Antibody variants against Immunity protein 53

The target was Immunity protein 53 from Rhodobacterales.

Target sequence: MDLTFPINFIGHDEWMDSGYDLDLAGGEVVTRDGEVIGRWRVADYDPNAAYGEEDGRYEFIPQGADAAIITEDFLELDSRGSRGFALSTICGAIRDWYNAENPNFPISTKRPKA

Starting antibody Fv, with the heavy and light chains each numbered sequentially: VH: QVQLQESGPGLVKPSETLSLTCTVSGFSDAADKWHWVRQAPGKGLEWLGVINGYGIKTYNTPFTSRLTISVDTSKNQFSLKLSSVTAADTAVYYCAREKKLSLRHWGQGTLVTVSS VL: EIVLTQSPDFQSVTPKEKVTITCRASQSVWFRFHWYQQKPDQSPKLLIKHTSLLASGIPSRFSGSGSGTDFTLTINSLEAEDAATYYCQQSLKKPWTFGQGTKLEIK

Predicted structure:
Amino acid sequence: MDLTFPINFIGHDEWMDSGYDLDLAGGEVVTRDGEVIGRWRVADYDPNAAYGEEDGRYEFIPQGADAAIITEDFLELDSRGSRGFALSTICGAIRDWYNAENPNFPISTKRPKA
Amino acid sequence: QVQLQESGPGLVKPSETLSLTCTVSGFSDAADKWHWVRQAPGKGLEWLGVINGYGIKTYNTPFTSRLTISVDTSKNQFSLKLSSVTAADTAVYYCAREKKLSLRHWGQGTLVTVSS
Amino acid sequence: EIVLTQSPDFQSVTPKEKVTITCRASQSVWFRFHWYQQKPDQSPKLLIKHTSLLASGIPSRFSGSGSGTDFTLTINSLEAEDAATYYCQQSLKKPWTFGQGTKLEIK
Repeated sequence: MDLTFPINFIGHDEWMDSGYDLDLAGGEVVTRDGEVIGRWRVADYDPNAAYGEEDGRYEFIPQGADAAIITEDFLELDSRGSRGFALSTICGAIRDWYNAENPNFPISTKRPKA
Repeated sequence: QVQLQESGPGLVKPSETLSLTCTVSGFSDAADKWHWVRQAPGKGLEWLGVINGYGIKTYNTPFTSRLTISVDTSKNQFSLKLSSVTAADTAVYYCAREKKLSLRHWGQGTLVTVSS
Repeated sequence: EIVLTQSPDFQSVTPKEKVTITCRASQSVWFRFHWYQQKPDQSPKLLIKHTSLLASGIPSRFSGSGSGTDFTLTINSLEAEDAATYYCQQSLKKPWTFGQGTKLEIK
């Protein structure tokens, strides 16, 4: 488990490496300090869609919530890079949301000391 | 079928706060993303910010100190306030709905003039 | 911030001719790149999404191409109603940015 980023989607590398297996299309969202703050999932993705129609969406559901509050689309035209960029983008949005909810103990964007 | 309509005062005095509302008709999802874009007379389009129905928002960097975007889901409205306005804030203000990373639906726009 | 630079700023064109408008991004925006059409006193209208995909209801004479930093909008047989200002836009990084616009007029 690699928690080097401020926000980490647990299982995302497995999702990417599996060829986008729907059974791996979700997991916990964990801060750098190991706090579980919710779950991520993929929505509106059909692995059996025609070539070029394999768009999808990352969703973040806060711990204890019933619905996703933050989403980020990924597009087939951008291929594997699109999913990686969408991950980075939604993680940035989640961090900003978390810091707004926790102003006294924000997650830093600075690299931790070695 | 989604329609957006901007409303608010057309004239605002310098140093005061510009306040606009976008009313959405038709179906909408609470996670939908709603943008504000403006266009000064004879000029190009300038992105101001985005909000969803849960209040998750991002502002364009020059506006972070003056701009407030908010949402009232019970009224299907989202709003824009821009404080300390000058003549440079004179523009047509548009609200727009995002679909898959593009601005698919636009309101008619409303002109706001900042003048003494 | 990603700067988008369109070329040309202005073009006077004859009906039925092919028109090409270009847009260059200051850094790669992959395929997260769109074109809007704006007629006088109207709202912008989405024309091309994701570099090359026609928005709903847009005539097939419009097409888009490019990737990364260099993008092109093409009108293959100009009609009189295509007189408008055209804007490119990127949605890779916030703040989302637009090009400065290209105004097309009919000769």

Nothing was tested at the bench, and all structures and effects on binding are a model's predictions.

1. Light L53K was computed to be favorable relative to the starting design and was carried forward. The leucine in CDR-L2 had made no lasting contact, whereas lysine formed a hydrogen bond to the backbone of target G52. Its longer reach and terminal amino group probably accounted for the gain.

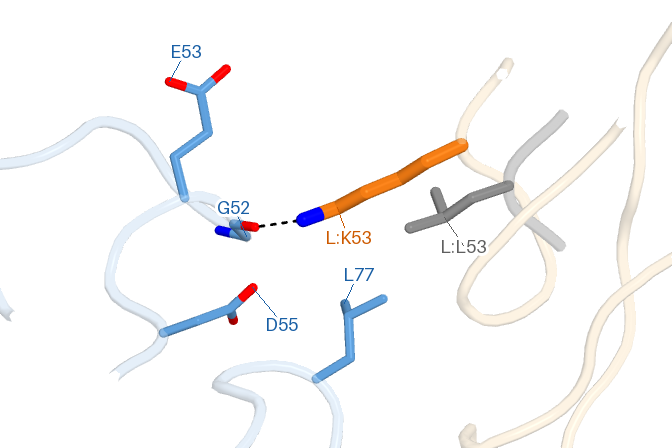
Light L53K near target G52, E53 and D55, with the old side chain gray, the new one orange and target residues blue. Here and below, any dashes link polar atoms that lie close in one sampled model; the text counts only contacts that most of the models share.

2. Heavy Y54L with light W30F/L92I had a strongly negative predicted effect against the best design so far. Heavy Y54 had rested on target I69, light W30 on target D78, G81, S82 and F85, and light L92 on target F85. Reshaping these hydrophobic contacts may have loosened the fit, but the variant could not be placed reliably.

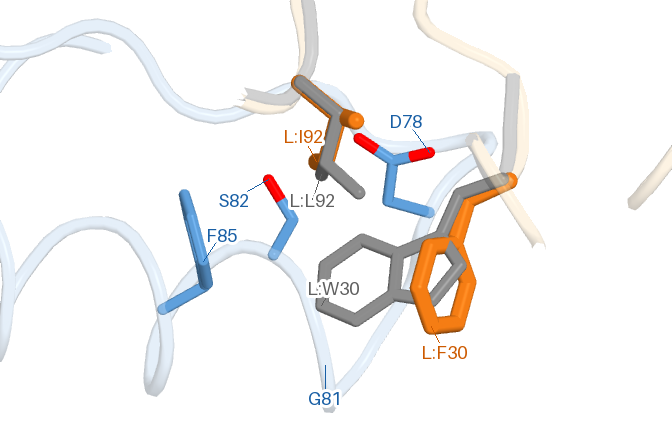
Light W30F/L92I, superimposed on the earlier pose, beside target D78, G81, S82 and F85.

3. Heavy E98M/L101D with light F31L was computed to be unfavorable. In CDR-H3, methionine removed a negative charge near target D73, but aspartate introduced another and gave up leucine's packing on target D73 and L75, probably a poor exchange. Light L31 retained target L77 but lost target D78, as did light R32.

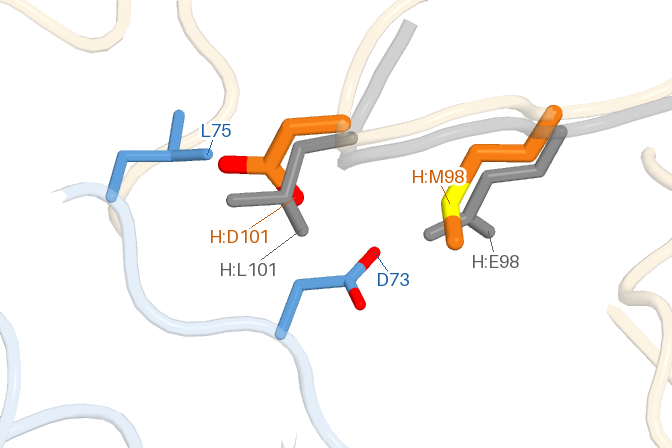
Heavy E98M/L101D beside target D73 and L75.

4. For heavy K33F/Y54Q with light R32N, the predicted effect was strongly negative, and no dependable pose emerged. Heavy K33 had bonded to target T71 and E72, light R32 to target D78 and S82, and heavy Y54 had covered target I69. Removing two positive charges from an acidic target's surroundings was plausibly costly.

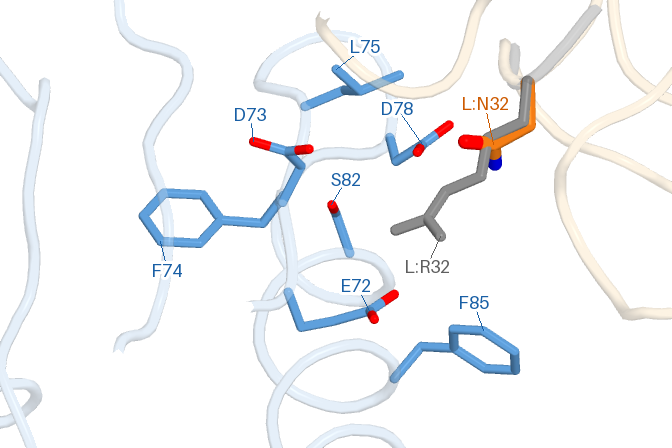
Light R32N, overlaid on the earlier pose, near target E72, D78 and S82.

5. Heavy Y54L/I56V with light W30L was computed to be highly unfavorable. All three mutations shrank packing side chains, including heavy I56 in CDR-H2, which had lain against target I70 and W97. Lost hydrophobic surface was a possible cause, although the new geometry was uncertain.

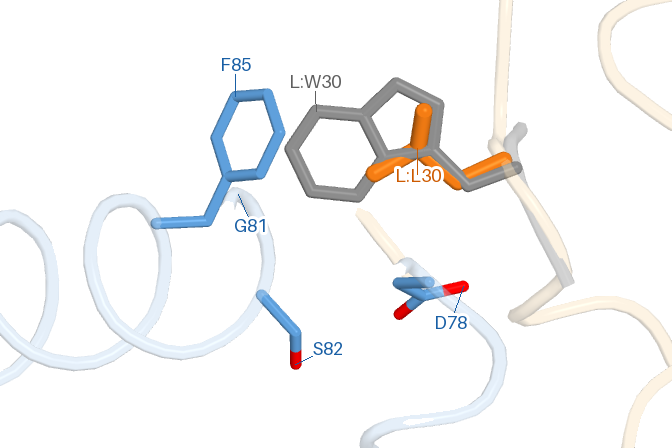
Light W30L beside target D78, G81, S82 and F85.

6. Heavy A31G with light W30F/K53L also had a large negative predicted effect. It removed a methyl group that had grazed target A68 and T71, reduced the ring over target G81 and F85, and took away the lysine bonded to target G52. No trustworthy pose showed which loss mattered.

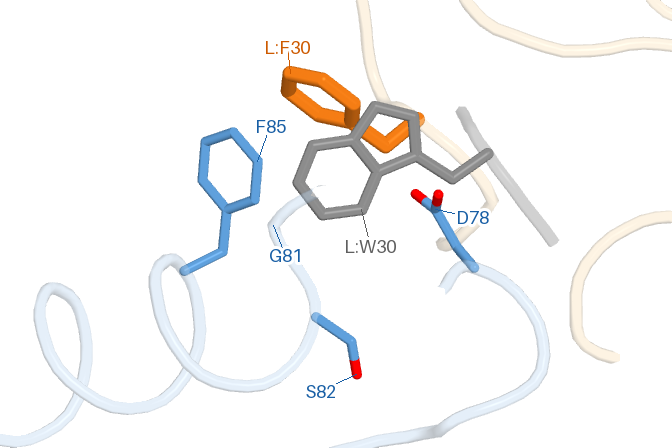
Light W30F near target D78, G81, S82 and F85.

7. Heavy A31W alone was computed to be very unfavorable. The CDR-H1 alanine had only brushed target A68 and T71, and the tryptophan variant found no convincing placement. The indole was probably too large for that space.

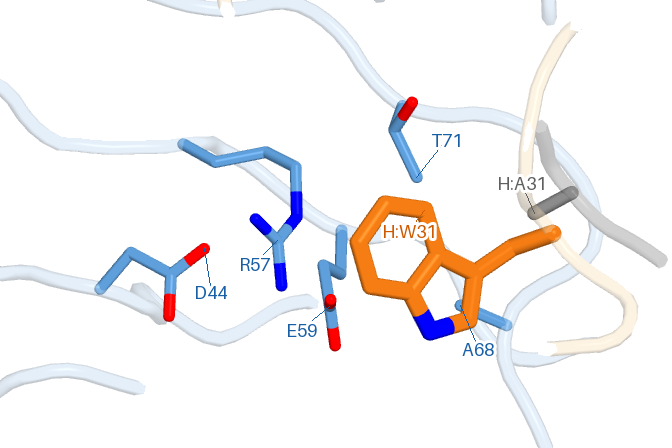
Heavy A31W among target R57, E59, A68 and T71.

8. The predicted effect of heavy G53I/K99Y with light W30F was positive, and all three mutations were kept. Neither heavy position held a steady target contact before or after. Light F30 retained target D78 and G81 but released S82 and F85, while heavy A30 and A31 gained packing on target I69 and R57, respectively. The heavy loops may have settled differently, though no mutation could be credited alone.

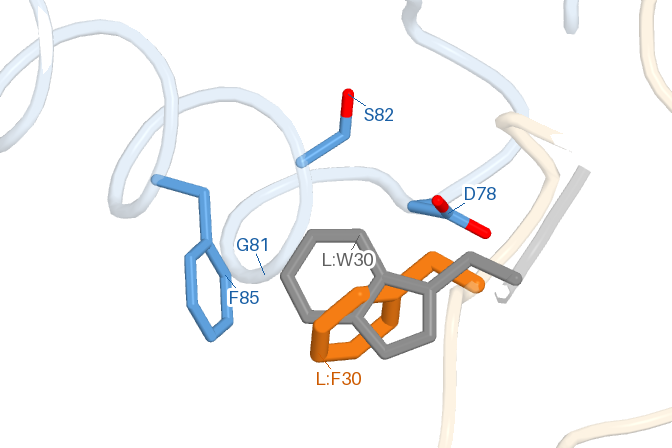
Light W30F against target D78, G81, S82 and F85.

9. Heavy A31S/R104E with light F31S was computed to be favorable and became the best design so far. Heavy S31 added packing on target T71 to that on R57. In CDR-L1, light S31 traded phenylalanine's contacts with target L77 and D78 for packing and a hydrogen bond with target E76. Small hydroxyl side chains may have suited these polar neighbors, although light R32 lost a bond to the target D73 backbone. Heavy position 104 made no persistent contact in either form.

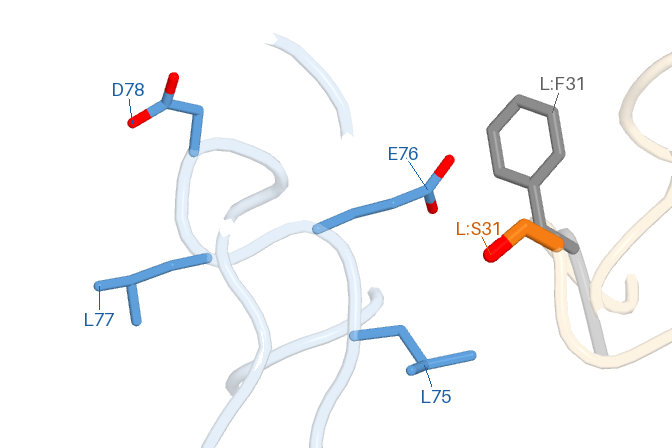
Light F31S beside target L75, E76, L77 and D78.

10. Heavy S31P/L101G with light S31G gave a sharply negative predicted effect. The glycines surrendered packing on target L75 and the bond to target E76. Proline still met target R57 and T71, but heavy A30 and K33 each lost a hydrogen bond to that threonine, suggesting a distorted CDR-H1.

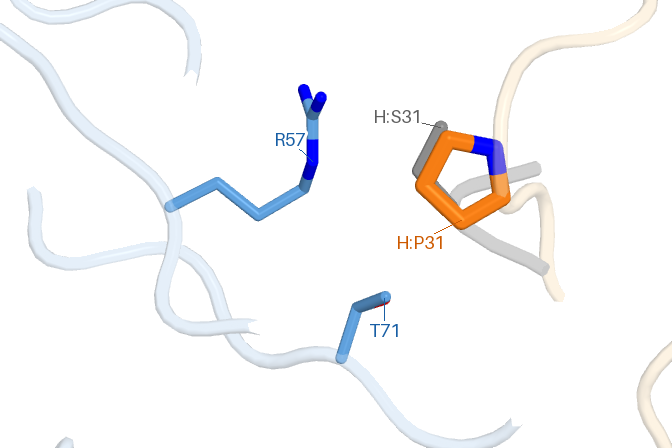
Heavy S31P beside target R57 and T71.

11. Heavy L101W was computed to be unfavorable. Tryptophan kept leucine's contacts with target D73 and L75 and added F74, but heavy A30 lost its bond to target T71 and light F30 its packing on target S82. The larger ring may have displaced other parts of the interface.

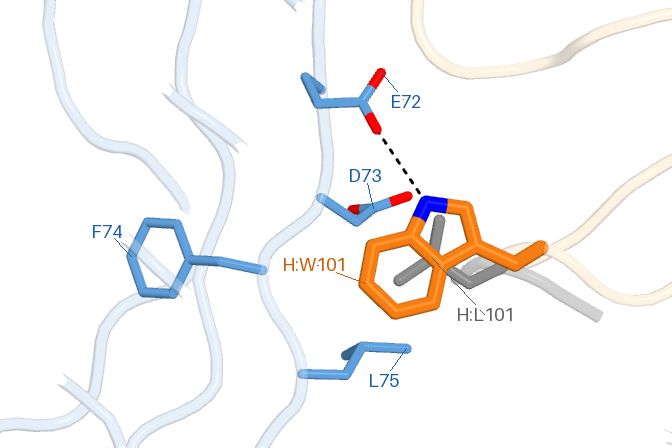
Heavy L101W against target D73, F74 and L75.

12. With heavy K33R/I56V and light H50Y, the predicted effect was strongly negative. Arginine exchanged one hydrogen bond to target T71 for a salt bridge with target E72, the shorter valine no longer reached target W97, and tyrosine preserved histidine's packing on target L75. Hydrogen bonds lost elsewhere, to target T71, E76 and S82, probably added to the cost.

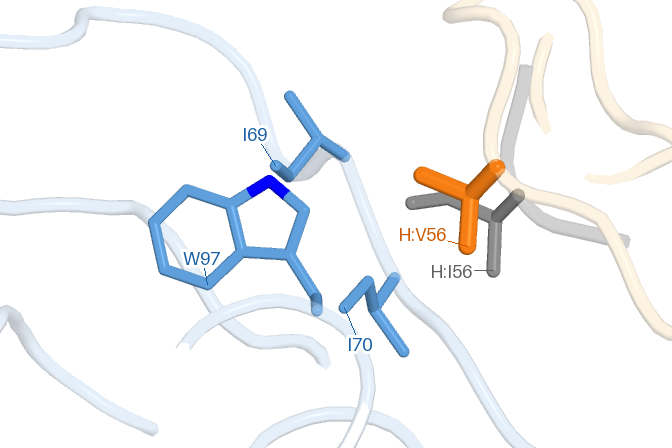
Heavy I56V near target I69, I70 and W97.

13. Heavy S31I/N52S with light F30W was computed to be highly unfavorable. Isoleucine maintained packing on target R57 and T71, and tryptophan gained target D78 and F85 while losing S82. Heavy S52 lacked asparagine's hydrogen bond to the target I69 backbone, and two bonds to target T71 disappeared, suggesting a poorer fit along that strand.

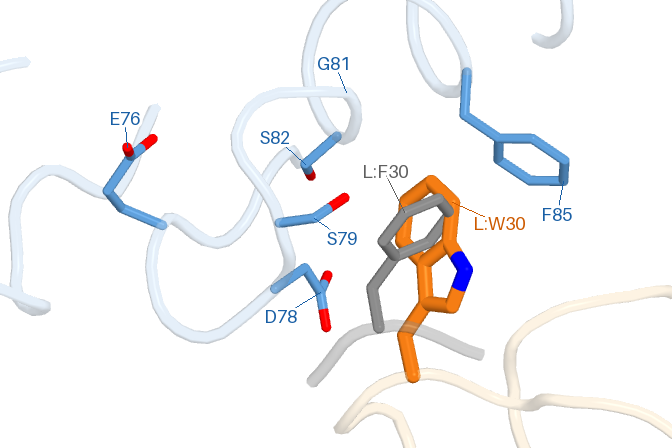
Light F30W beside target D78, G81, S82 and F85.

14. Heavy S31L/Y54E/L101Y had a large negative predicted effect, with no reliable pose. It enlarged the residues that had fitted against target R57 and T71 and against target D73 and L75, and replaced the ring on target I69 with a carboxylate. Either crowding or charge beside a nonpolar group could have been responsible.

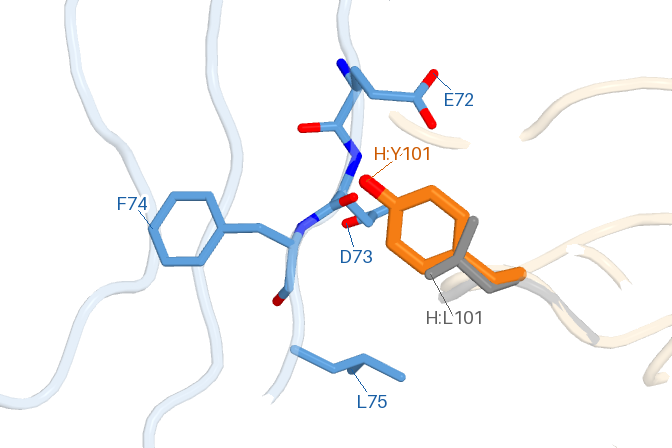
Heavy L101Y, superimposed on the earlier pose, near target D73, F74 and L75.

15. Heavy S31A/W34L with light F30M was computed to be unfavorable. Alanine kept target R57 but lost T71, methionine shifted from target G81 and S82 to D78 and F85, and heavy position 34 remained without stable contact. A new salt bridge from heavy K100 to target D55 apparently did not offset hydrogen bonds lost at target T71 and E76.

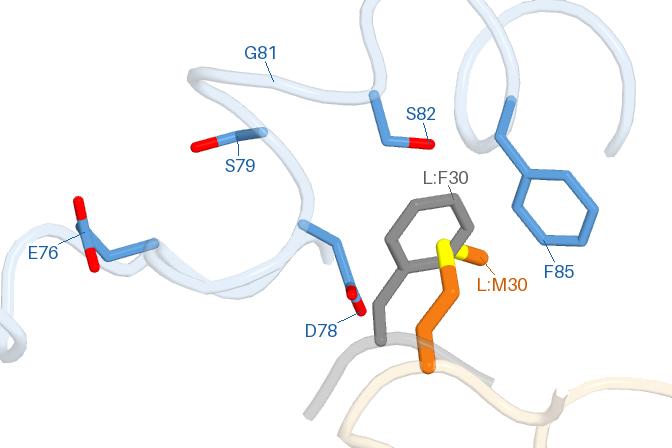
Light F30M among target D78, G81, S82 and F85.

16. The predicted effect of heavy N52G/Y54H/I56M was strongly negative. Histidine and methionine preserved CDR-H2 packing on target I69, I70 and W97, but glycine could not replace asparagine's bond to the target I69 backbone. Light S31 also lost its bond to target E76, though light K53 regained one to target G52. Keeping the same packing partners seemed insufficient.

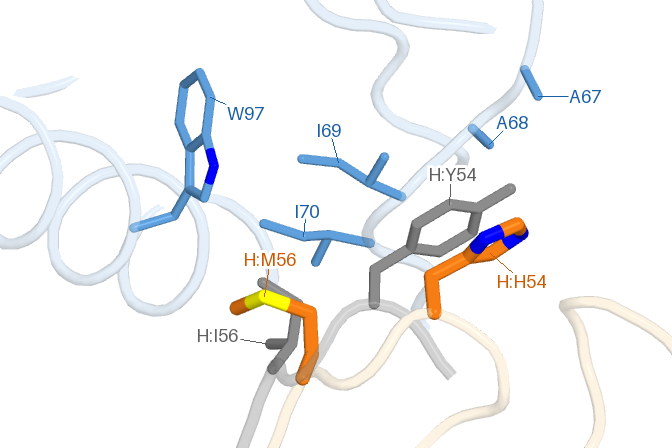
Heavy Y54H/I56M beside target I69, I70 and W97.

17. Heavy I56W was computed to be unfavorable. Tryptophan stayed on target I70 but met target A93 instead of W97, and light S31 lost packing on target E76. The compact, branched isoleucine probably matched this hydrophobic patch more closely.

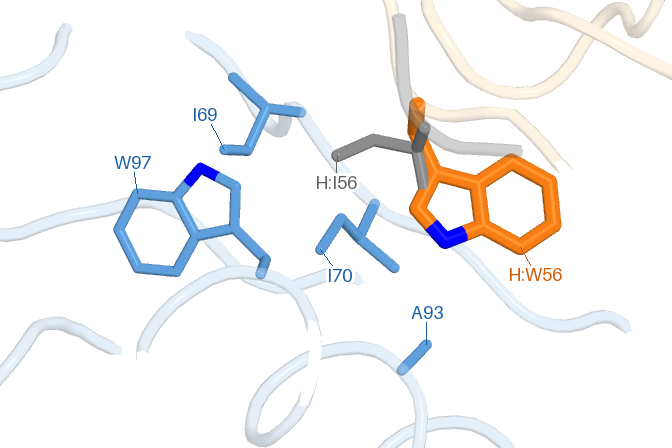
Heavy I56W near target I70, A93 and W97.

The best design overall was variant 9, carrying heavy A31S/G53I/K99Y/R104E and light W30F/F31S/L53K. It was computed to be far more favorable than the start, with a confidently modelled interface.

Final sequence: VH: QVQLQESGPGLVKPSETLSLTCTVSGFSDASDKWHWVRQAPGKGLEWLGVINIYGIKTYNTPFTSRLTISVDTSKNQFSLKLSSVTAADTAVYYCAREYKLSLEHWGQGTLVTVSS VL: EIVLTQSPDFQSVTPKEKVTITCRASQSVFSRFHWYQQKPDQSPKLLIKHTSKLASGIPSRFSGSGSGTDFTLTINSLEAEDAATYYCQQSLKKPWTFGQGTKLEIK

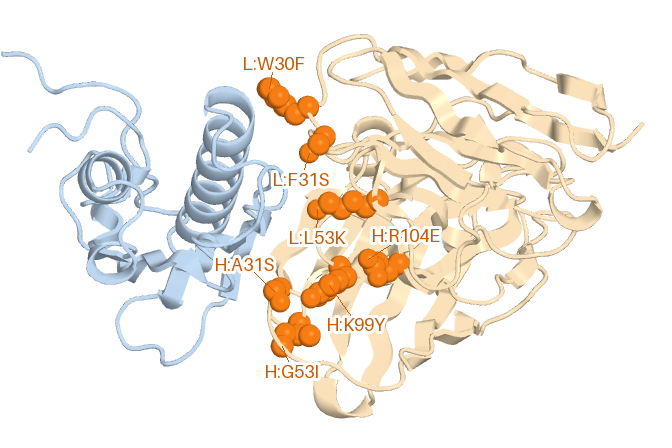
The final complex, with the target pale blue, the binder pale orange and side chains that differ from the start as orange spheres.

The predictions favored a binder that combined hydrogen bonds with closely fitted packing along the target strand from I69 to D73. Heavy A30, K33 and N52 supplied the bonds to target T71 and I69, alongside a small serine at heavy 31. Packing came from an aromatic heavy Y54 on target I69, a branched heavy I56 on target I70 and W97, and a medium-sized aliphatic heavy L101 on target D73 and L75.

On the light chain, the favored arrangement placed F30 and R32 at target S82, a small hydrogen-bond donor at position 31 beside target E76, H50 on target L75, and L92 and K93 on target F85. Lysine was preferred to leucine at light 53, although its hydrogen bond did not persist in the final model.

The predictions argued most directly against tryptophan at heavy 31, 56 and 101, each tested alone. With less certainty, because the mutations came in groups, they favored retaining heavy K33, N52 and Y54 and light R32, and avoiding acidic residues at hydrophobic contacts or new contacts gained at the expense of the hydrogen bonds to target T71.